The target was a bacterial DUF2188 domain-containing protein.

Target sequence: MAGRNIHVTPHGNGWNVSREGEPVASSHHDTQEEAIEVATDAARRDRVELLVHGRDGQIRMRNSFGHDPAASKG

Starting nanobody sequence, numbered sequentially: EVQLVESGGGLVQPGGSLTLSCAASGFTFSLYNMAWYRQAPGKKRELVAGVLPGGIELFMDSVKGRFTISRDNAKNSVYLQMNSLRAEDTAVYYCAASRDFDSPPDYWGQGTLVTVSS

Co-folded model of the target and the binder:
């Protein structure tokens, strides 16, 4: 299921790390850098995509960790 | 004084590759997120790729899988490897330094032009 990708989202004055399909954030962090570090570890372990959202809620950036090597469309 | 100096831009055919380099000075490079932005004629400047102090790499959707980014904290440098280039990648590419990717960068380079054309 797609509920395994990892999202870094704004929450309050900080950032949540969440898995797709899960209603409760896995963790909360004061800085975007810390949230990205935690989320990256989770995404690497699970071989899923990391998605980083901006303060407006839109996905700004992403990365894939090991599961989908042919992501480019030539 | 802070300087970010880009190099490596040029003219390249579709499907080709280029490596952009950015040499930084005048600030504590190892504490900053480094990023490449681009601005095509008539378009807003957009974040392309970023790399955290610890080396974590992030990309905008349209370049994921085609571009890679890296940094060398010992050389105060950041690199953007661009592969499978397309006409829509034509832009002035800017190196930038920020404390947070959702905030405007603190420092900008002068830009290097990349033209992808037959």
């Amino acid at each position: 299921m797609a509920g395994r990708n990892i999202h870094v989202t704004p929450h309050g004055n900080g950032w949540n790390v969440s898995r797709e399909g899960e209603p409760v954030a896995s963790s909360h962090h004061d800085t975007q850098e810390e949230a990205i570090e935690v989320a990256t570890d989770a995404a690497r372990r699970d071989r899923v995509e990391l998605l980083v959202h901006g303060r407006d809620g839109q996905i700004r950036m992403r990365n894939s960790f090991g599961h989908d090597p042919a992501a480019s469309k030539g | 004084e802070v300087q970010l100096v880009e190099s490596g831009g040029g003219l390249v055919q579709p499907g080709g590759s280029l490596t952009l380099s950015c040499a930084a000075s005048g600030f504590t490079f190892s504490l900053y997120n480094m990023a490449w932005y681009r601005q095509a004629p008539g378009k807003k400047r957009e974040l392309v790729a970023g790399v955290l102090p610890g080396g974590i790499e992030l990309f905008m959707d349209s370049v994921k899988g085609r571009f890679t980014i890296s940094r060398d904290n010992a050389k105060n440098s950041v690199y953007l490897q661009m592969n499978s280039l397309r006409a829509e990648d034509t832009a002035v590419y800017y190196c930038a330094a920020s404390r947070d990717f959702d905030s405007p960068p603190d420092y900008w380079g002068q830009g290097t032009l990349v033209t992808v054309s037959s």

All structures and binding outcomes described here came from prediction, and none was measured.

## Design 1

The predicted affinity conferred by mutating binder Leu52 to Phe, Leu58 to Ala and Asp102 to Gln fell far below that of the starting nanobody, which remained the reference. In CDR2, Leu52 had rested on target helix residues Glu33 and Ile36, and Leu58 on a hydrophobic patch of target Ile36, Leu50, Val52 and Met61. In CDR3, Asp102 had formed a salt bridge with target Arg55. The variant could not be placed reliably, possibly because alanine left the patch uncovered and glutamine removed the charge.

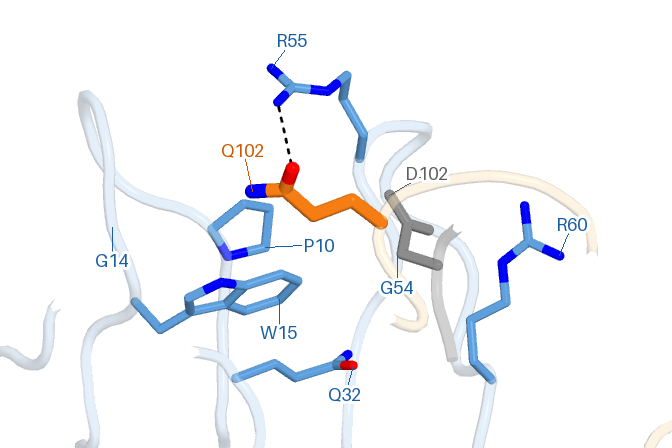
Binder Asp102 to Gln, with the old side chain in gray, the new one in orange and target residues, including Trp15, Arg55 and Arg60, in blue. Each close-up shows one of several predicted models, with close polar atoms joined by dashes; the text goes by what most predictions agree on, which may be fewer bonds.

## Design 2

According to the model, mutating binder Leu52 to Ile and Glu57 to Asp likely diminished binding, and neither mutation was kept. No dependable binding mode emerged. Binder Glu57 had bonded to target Asn63 through its backbone, which aspartate could also do. Isoleucine branches closer to the backbone than leucine and may have fitted the target helix less well.

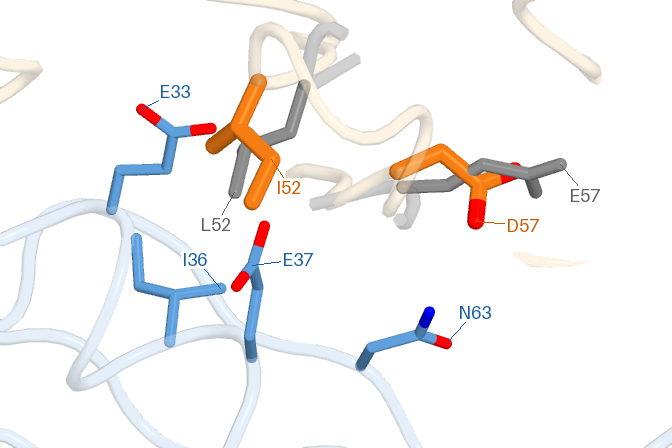
Binder Leu52 to Ile and Glu57 to Asp, with target Glu33, Ile36, Glu37 and Asn63.

## Design 3

Once Leu58 to Phe, Phe59 to Met and Asp100 to Gln were introduced, the nanobody became a much weaker binder in the prediction, and the reference stood. Binder Phe59 had made a backbone-to-backbone hydrogen bond with target strand residue Arg62, while binder Asp100 had lain against target Gln32. The new complex was too uncertain to interpret, although a rigid ring may have crowded the patch that held Leu58.

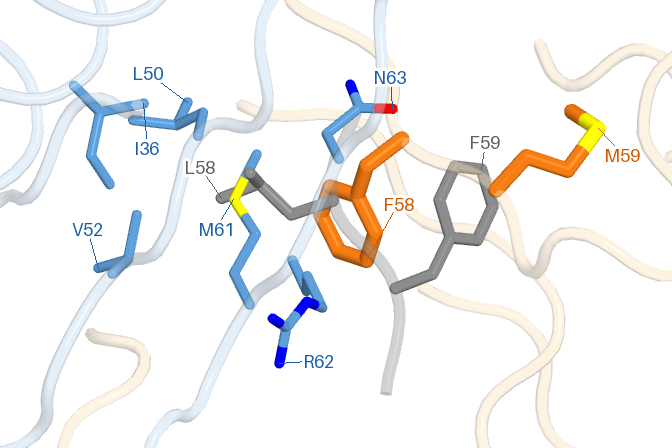
Binder Leu58 to Phe and Phe59 to Met, with target Ile36, Leu50, Val52, Met61, Arg62 and Asn63.

## Design 4

The variant with binder Phe59 to Thr, Asp100 to Ser and Phe101 to Gly was expected to bind far less tightly than the reference and was dropped. Phe101 had held CDR3 against target Ile36 and Met61, with its backbone bonded to target Gln32. Glycine removes that nonpolar surface and loosens a loop, which may partly explain why no credible complex was obtained.

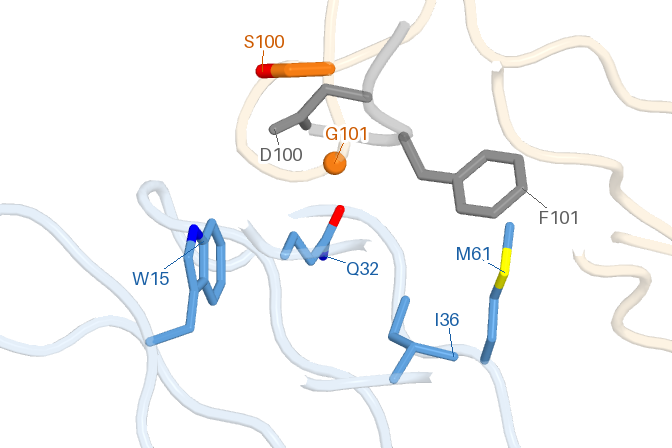
Binder Phe101 to Gly and Asp100 to Ser, with target Trp15, Gln32, Ile36 and Met61.

## Design 5

The computed affinity conferred by mutating binder Gly54 to Ser and Glu57 to Gly exceeded that of the reference. Position 54 of CDR2, previously without a stable contact, now grazed target Glu37. Binder Gly57 kept the backbone hydrogen bond to target Asn63, suggesting that the glutamate side chain was dispensable, while binder Ile56 lost contact with target Ile36. These small changes did not clearly explain the gain. Both mutations were carried into the new reference.

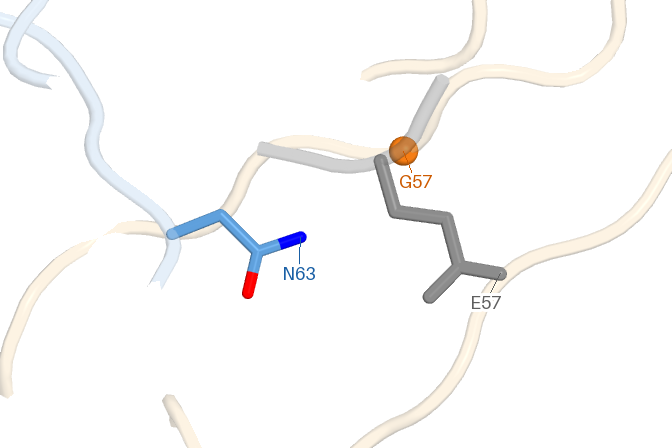
Binder Glu57 to Gly, with target Asn63.

## Design 6

The model indicated that mutating binder Leu52 to Phe and Pro53 to Asn likely diminished binding greatly, so design 5 remained the reference. Both original residues had leaned on target Glu33, and the variant had no well-defined position on the target. A bulkier side chain against the helix, or loss of proline's restraint on the loop, could have been responsible.

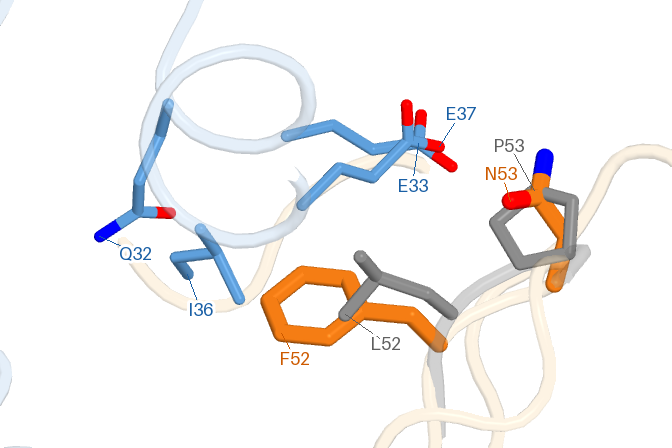
Binder Leu52 to Phe and Pro53 to Asn, with target Gln32, Glu33, Ile36 and Glu37.

## Design 7

With Gly50 to Tyr, Leu52 to Tyr and Ile56 to Pro introduced into CDR2, the nanobody became a weaker predicted binder. Tyr50 only brushed target Met61, as glycine had, and Tyr52 still covered target Glu33 and Ile36. Pro56 retained target Thr40 but exchanged target Glu37 for Phe65. Binder Phe101 moved from target Ile36 to target Val52, His53 and Gly54, and binder Asp102 lost its salt bridge with target Arg55. Part of the cost may therefore have arisen in CDR3. The mutations were discarded.

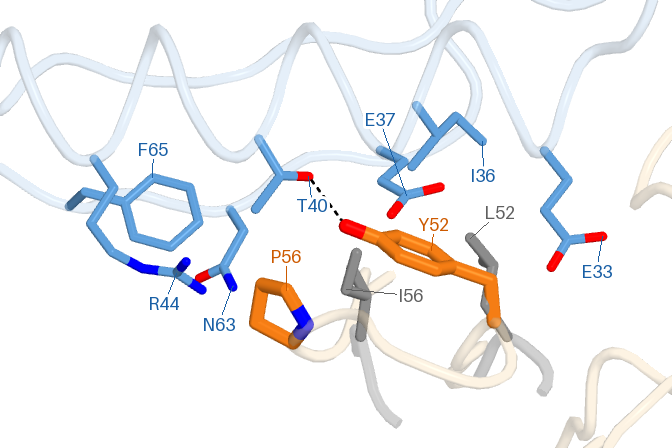
Binder Leu52 to Tyr and Ile56 to Pro, with target Glu33, Ile36, Glu37, Thr40 and Phe65.

## Design 8

The variant with binder Pro53 to Gln, Gly57 to Asp and Ser103 to Leu was predicted to bind more tightly than the reference, and replaced it. Gln53 stayed against target Glu33, and Asp57 supplemented its backbone bond to target Asn63 with a side-chain hydrogen bond. In CDR3, Leu103 lay against target Arg55, which serine had scarcely reached; leucine can cover the aliphatic part of an arginine. Although binder Phe101 lost contact with target Ile36, either new interaction may have helped.

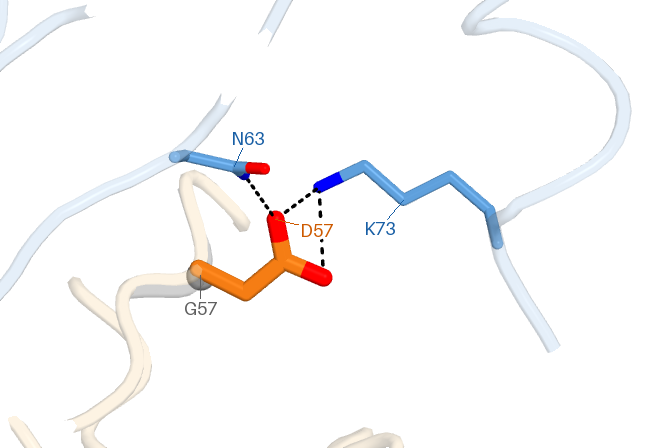
Binder Gly57 to Asp, with target Asn63 and Lys73.

## Design 9

The modelled affinity conferred by mutating binder Gly55 to Trp and Leu58 to Ser trailed far behind that of the reference, which remained design 8. No trustworthy placement was found. Small, polar serine was probably a poor substitute on the target's hydrophobic patch. Binder Gly55 had made no lasting contact, but tryptophan there could also have distorted CDR2.

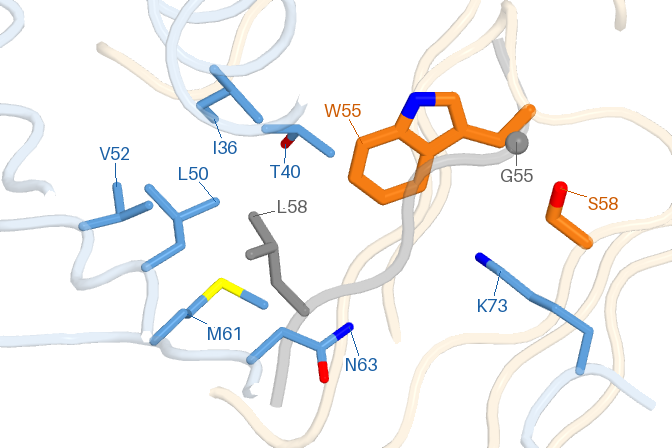
Binder Leu58 to Ser and Gly55 to Trp, overlaid on the earlier design's pose, with target Ile36, Thr40, Leu50, Val52 and Met61.

## Design 10

According to the model, mutating binder Phe59 to Tyr and Phe101 to Trp likely had little net effect on binding, and neither was adopted. Tyr59 preserved the backbone bond with target Arg62 and added contact with target Asn63. Trp101 lay on target Glu33, giving up target Gln32 and Met61. Elsewhere, binder Asn33 gained a hydrogen bond to target Glu33 as binder Leu52 and Gln53 withdrew from it. Gains and losses apparently balanced.

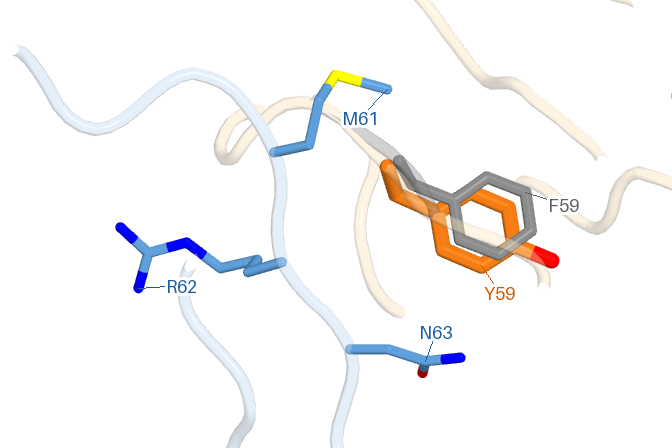
Binder Phe59 to Tyr, with target Met61, Arg62 and Asn63.

## Design 11

Once Leu58 to Val and Asp100 to Tyr were introduced, the nanobody became a far weaker binder in the model, and the reference was retained. The variant's orientation was unresolved. Valine is hydrophobic but shorter than leucine, and may not have reached across the patch around target Val52. Tyrosine also removed the charge through which binder Asp100 had paired with target Arg55 in the reference.

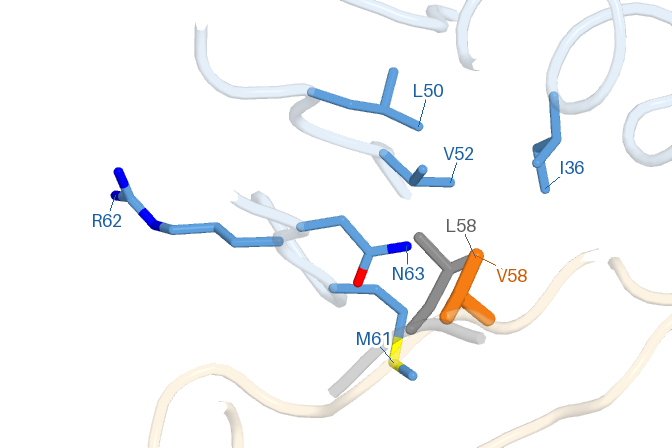
Binder Leu58 to Val, with target Ile36, Leu50, Val52 and Met61.

## Design 12

The variant with binder Gly50 to Lys and Leu52 to Ile was expected to bind much less tightly than the reference and was set aside. Gly50 had sat at the edge of target Met61, so lysine may have forced bulk and charge into a nonpolar region. Isoleucine may again have disturbed packing on the target helix. Without a reliable complex, both explanations remained tentative.

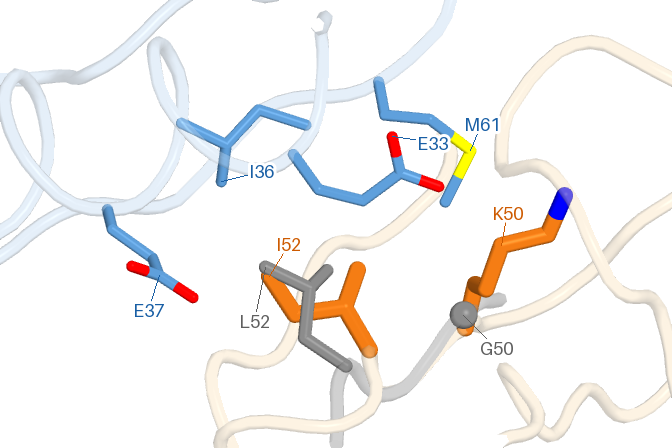
Binder Leu52 to Ile and Gly50 to Lys, with target Glu33, Ile36, Glu37 and Met61.

## Design 13

The predicted affinity conferred by mutating binder Asp100 to Asn and Asp102 to Glu trailed that of the reference, and neither mutation was kept. Asn100 lost the contact with target Gln32 and the salt bridge with target Arg55. Glu102 still paired with that arginine and engaged target Trp15 and Gln32, but lacked aspartate's bond to the Arg55 backbone and its salt bridge with target Arg60. The longer acid may have suited this site less well despite its identical charge.

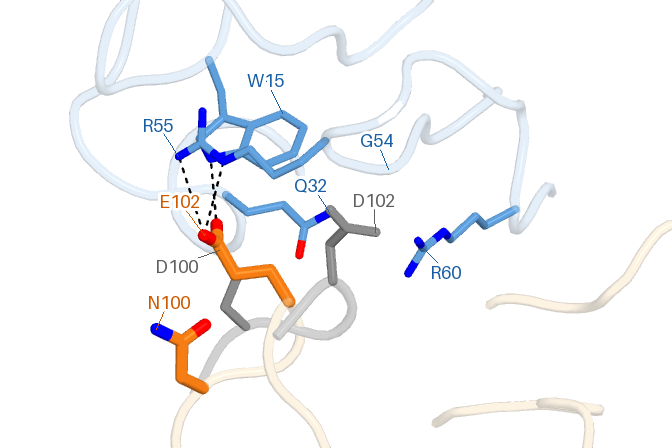
Binder Asp102 to Glu and Asp100 to Asn, with target Trp15, Gln32, Arg55 and Arg60.

## Design 14

The model suggested that mutating binder Asp100 to Ser and Phe101 to Tyr likely diminished binding sharply, leaving the reference unchanged. Ser100 only skimmed target Gln32 and could not form the salt bridge with target Arg55. Tyr101 kept its backbone bond to target Gln32 but left target Met61, perhaps because its hydroxyl was poorly accommodated there. Binder Leu58 also lost target Leu50, and binder Leu103 lost target Arg55.

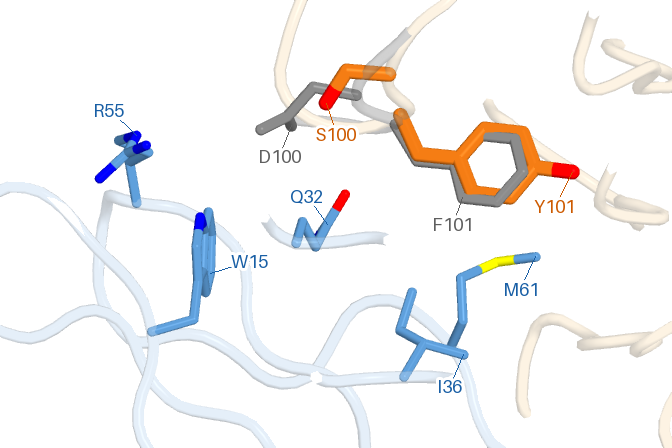
Binder Phe101 to Tyr and Asp100 to Ser, with target Gln32, Ile36, Arg55 and Met61.

## Design 15

With Ile56 to Pro and Leu58 to His in place, the nanobody became a much weaker predicted binder, and both mutations were rejected. Binder Ile56 had rested on target helix residues Glu37 and Thr40. The variant could not be positioned with confidence. Proline may have reshaped CDR2, and histidine would have presented a polar ring to the hydrophobic patch.

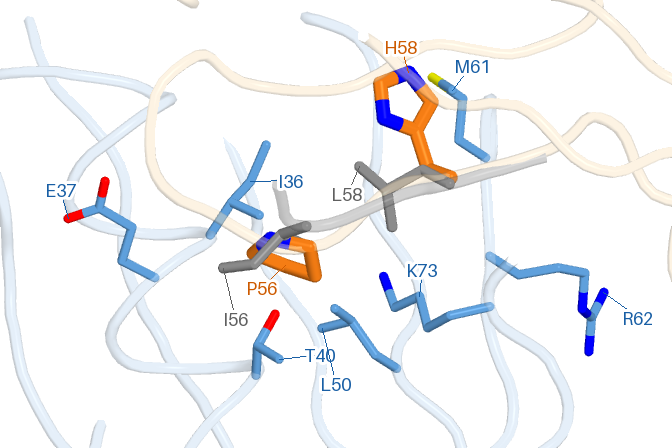
Binder Leu58 to His and Ile56 to Pro, overlaid on the earlier design's pose, with target Ile36, Glu37, Thr40, Leu50 and Met61.

## Design 16

The variant with binder Gly50 to Leu and Ser54 to Arg was computed to bind far less tightly than the reference and was not retained. Arg54 turned a marginal contact with target Glu37 into a salt bridge, while Leu50 still hardly met target Met61. However, binder Leu52 lost target Glu33, binder Asp100 lost target Gln32, and binder Phe101 traded its backbone bond to that glutamine for packing. These changes only partly explained so large a decline.

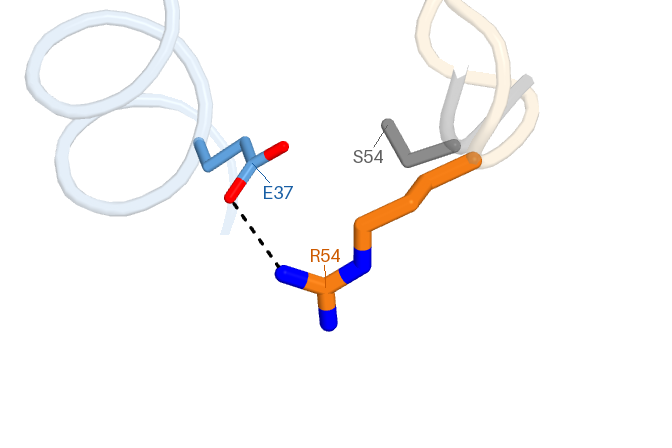
Binder Ser54 to Arg, with target Glu37.

## Design 17

The modelled affinity conferred by mutating binder Asp57 to Gly and Asp100 to Lys surpassed that of the reference, and both mutations were carried forward. Gly57 kept only the backbone bond to target Asn63. Lys100 left target Gln32 and Arg55 and lay loosely beside target Thr31 and Glu33, where a positive charge may have been more compatible.

Binder Asn33, in CDR1, gained a hydrogen bond to target Glu33, and binder Ser54 and Ile56 settled onto target Glu37 and Ile36, respectively. This closer fit to the helix may have outweighed losses that included binder Gln53 on target Glu33 and binder Leu58 on target Leu50. Neither mutation was tested separately.

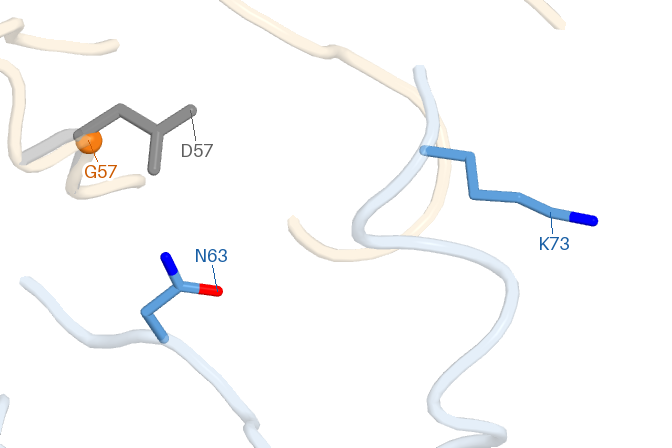
Binder Asp57 to Gly, with target Asn63 and Lys73.

## Design 18

According to the model, mutating binder Asn33 to Glu, Leu52 to Phe and Asp102 to Gly likely weakened binding severely, so design 17 remained the reference. No convincing complex was produced. The new glutamate may have repelled target Glu33, and phenylalanine may have crowded the helix. Glycine removed the side chain that had contacted target Trp15 and paired with target Arg55.

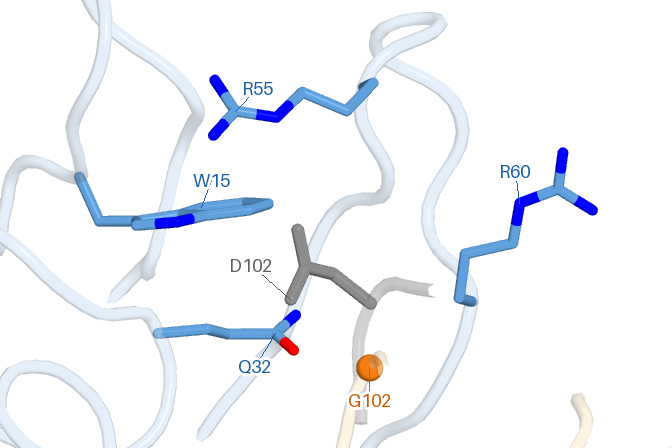
Binder Asp102 to Gly, with target Trp15, Gln32, Arg55 and Arg60.

## Design 19

Once Phe59 to Val and Asp102 to Leu were introduced, the nanobody became a far weaker binder in the prediction, and the reference stood. Binder Val59 kept the backbone bond with target Arg62 but lost target Asn63. Binder Leu102 abandoned target Trp15, Gln32 and Arg55 for target Met61, and the nanobody shifted on the target. New nonpolar contacts, including binder Met60 on target Met61, apparently did not compensate.

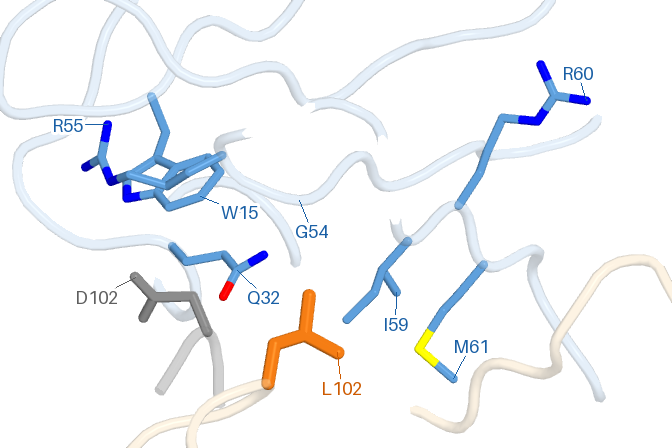
Binder Asp102 to Leu, with target Trp15, Gln32, Arg55 and Met61.

## Final design and target preferences

Design 17 was the best overall, with predicted binding far better than that of the starting nanobody. It carried Pro53 to Gln, Gly54 to Ser, Glu57 to Gly, Asp100 to Lys and Ser103 to Leu.

Final sequence: EVQLVESGGGLVQPGGSLTLSCAASGFTFSLYNMAWYRQAPGKKRELVAGVLQSGIGLFMDSVKGRFTISRDNAKNSVYLQMNSLRAEDTAVYYCAASRKFDLPPDYWGQGTLVTVSS

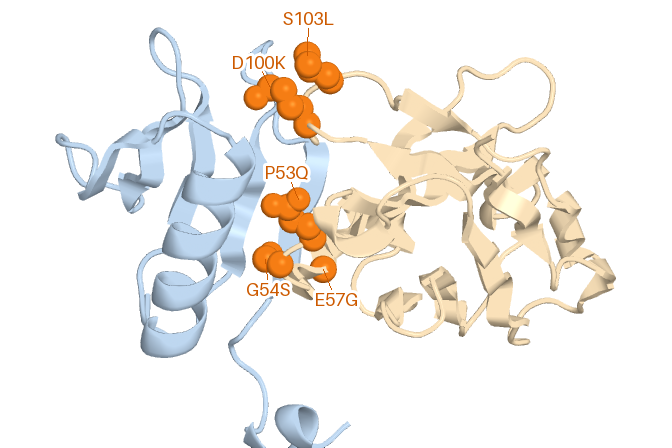
The final complex, with the target in pale blue, the binder in pale orange and side chains differing from the start as orange spheres.

Because mutations always came in groups, preferences at single positions were inferred. The predictions favored a hydrophobic center, with binder Leu58 on target Ile36, Val52 and Met61, binder Leu52 and Ile56 along the target helix, and binder Leu47 and Phe101 on target Met61. Along the target strand, they favored backbone bonds from binder position 57 and an aromatic residue at 59 to target Asn63 and Arg62, respectively. Framework Asp61 and Lys64 added salt bridges to target Arg62 and Glu49.

At the edges, the predictions favored binder Asp102 against target Arg55 and binder Asn33 against target Glu33. Serine at binder position 54, lysine at 100 and leucine at 103 accompanied gains, and position 57 accepted glycine or aspartate. The binder changes to avoid, on these predictions, were replacing Leu52, Leu58 or Asp102, even conservatively, enlarging Gly50, and placing glycine or tyrosine at position 101.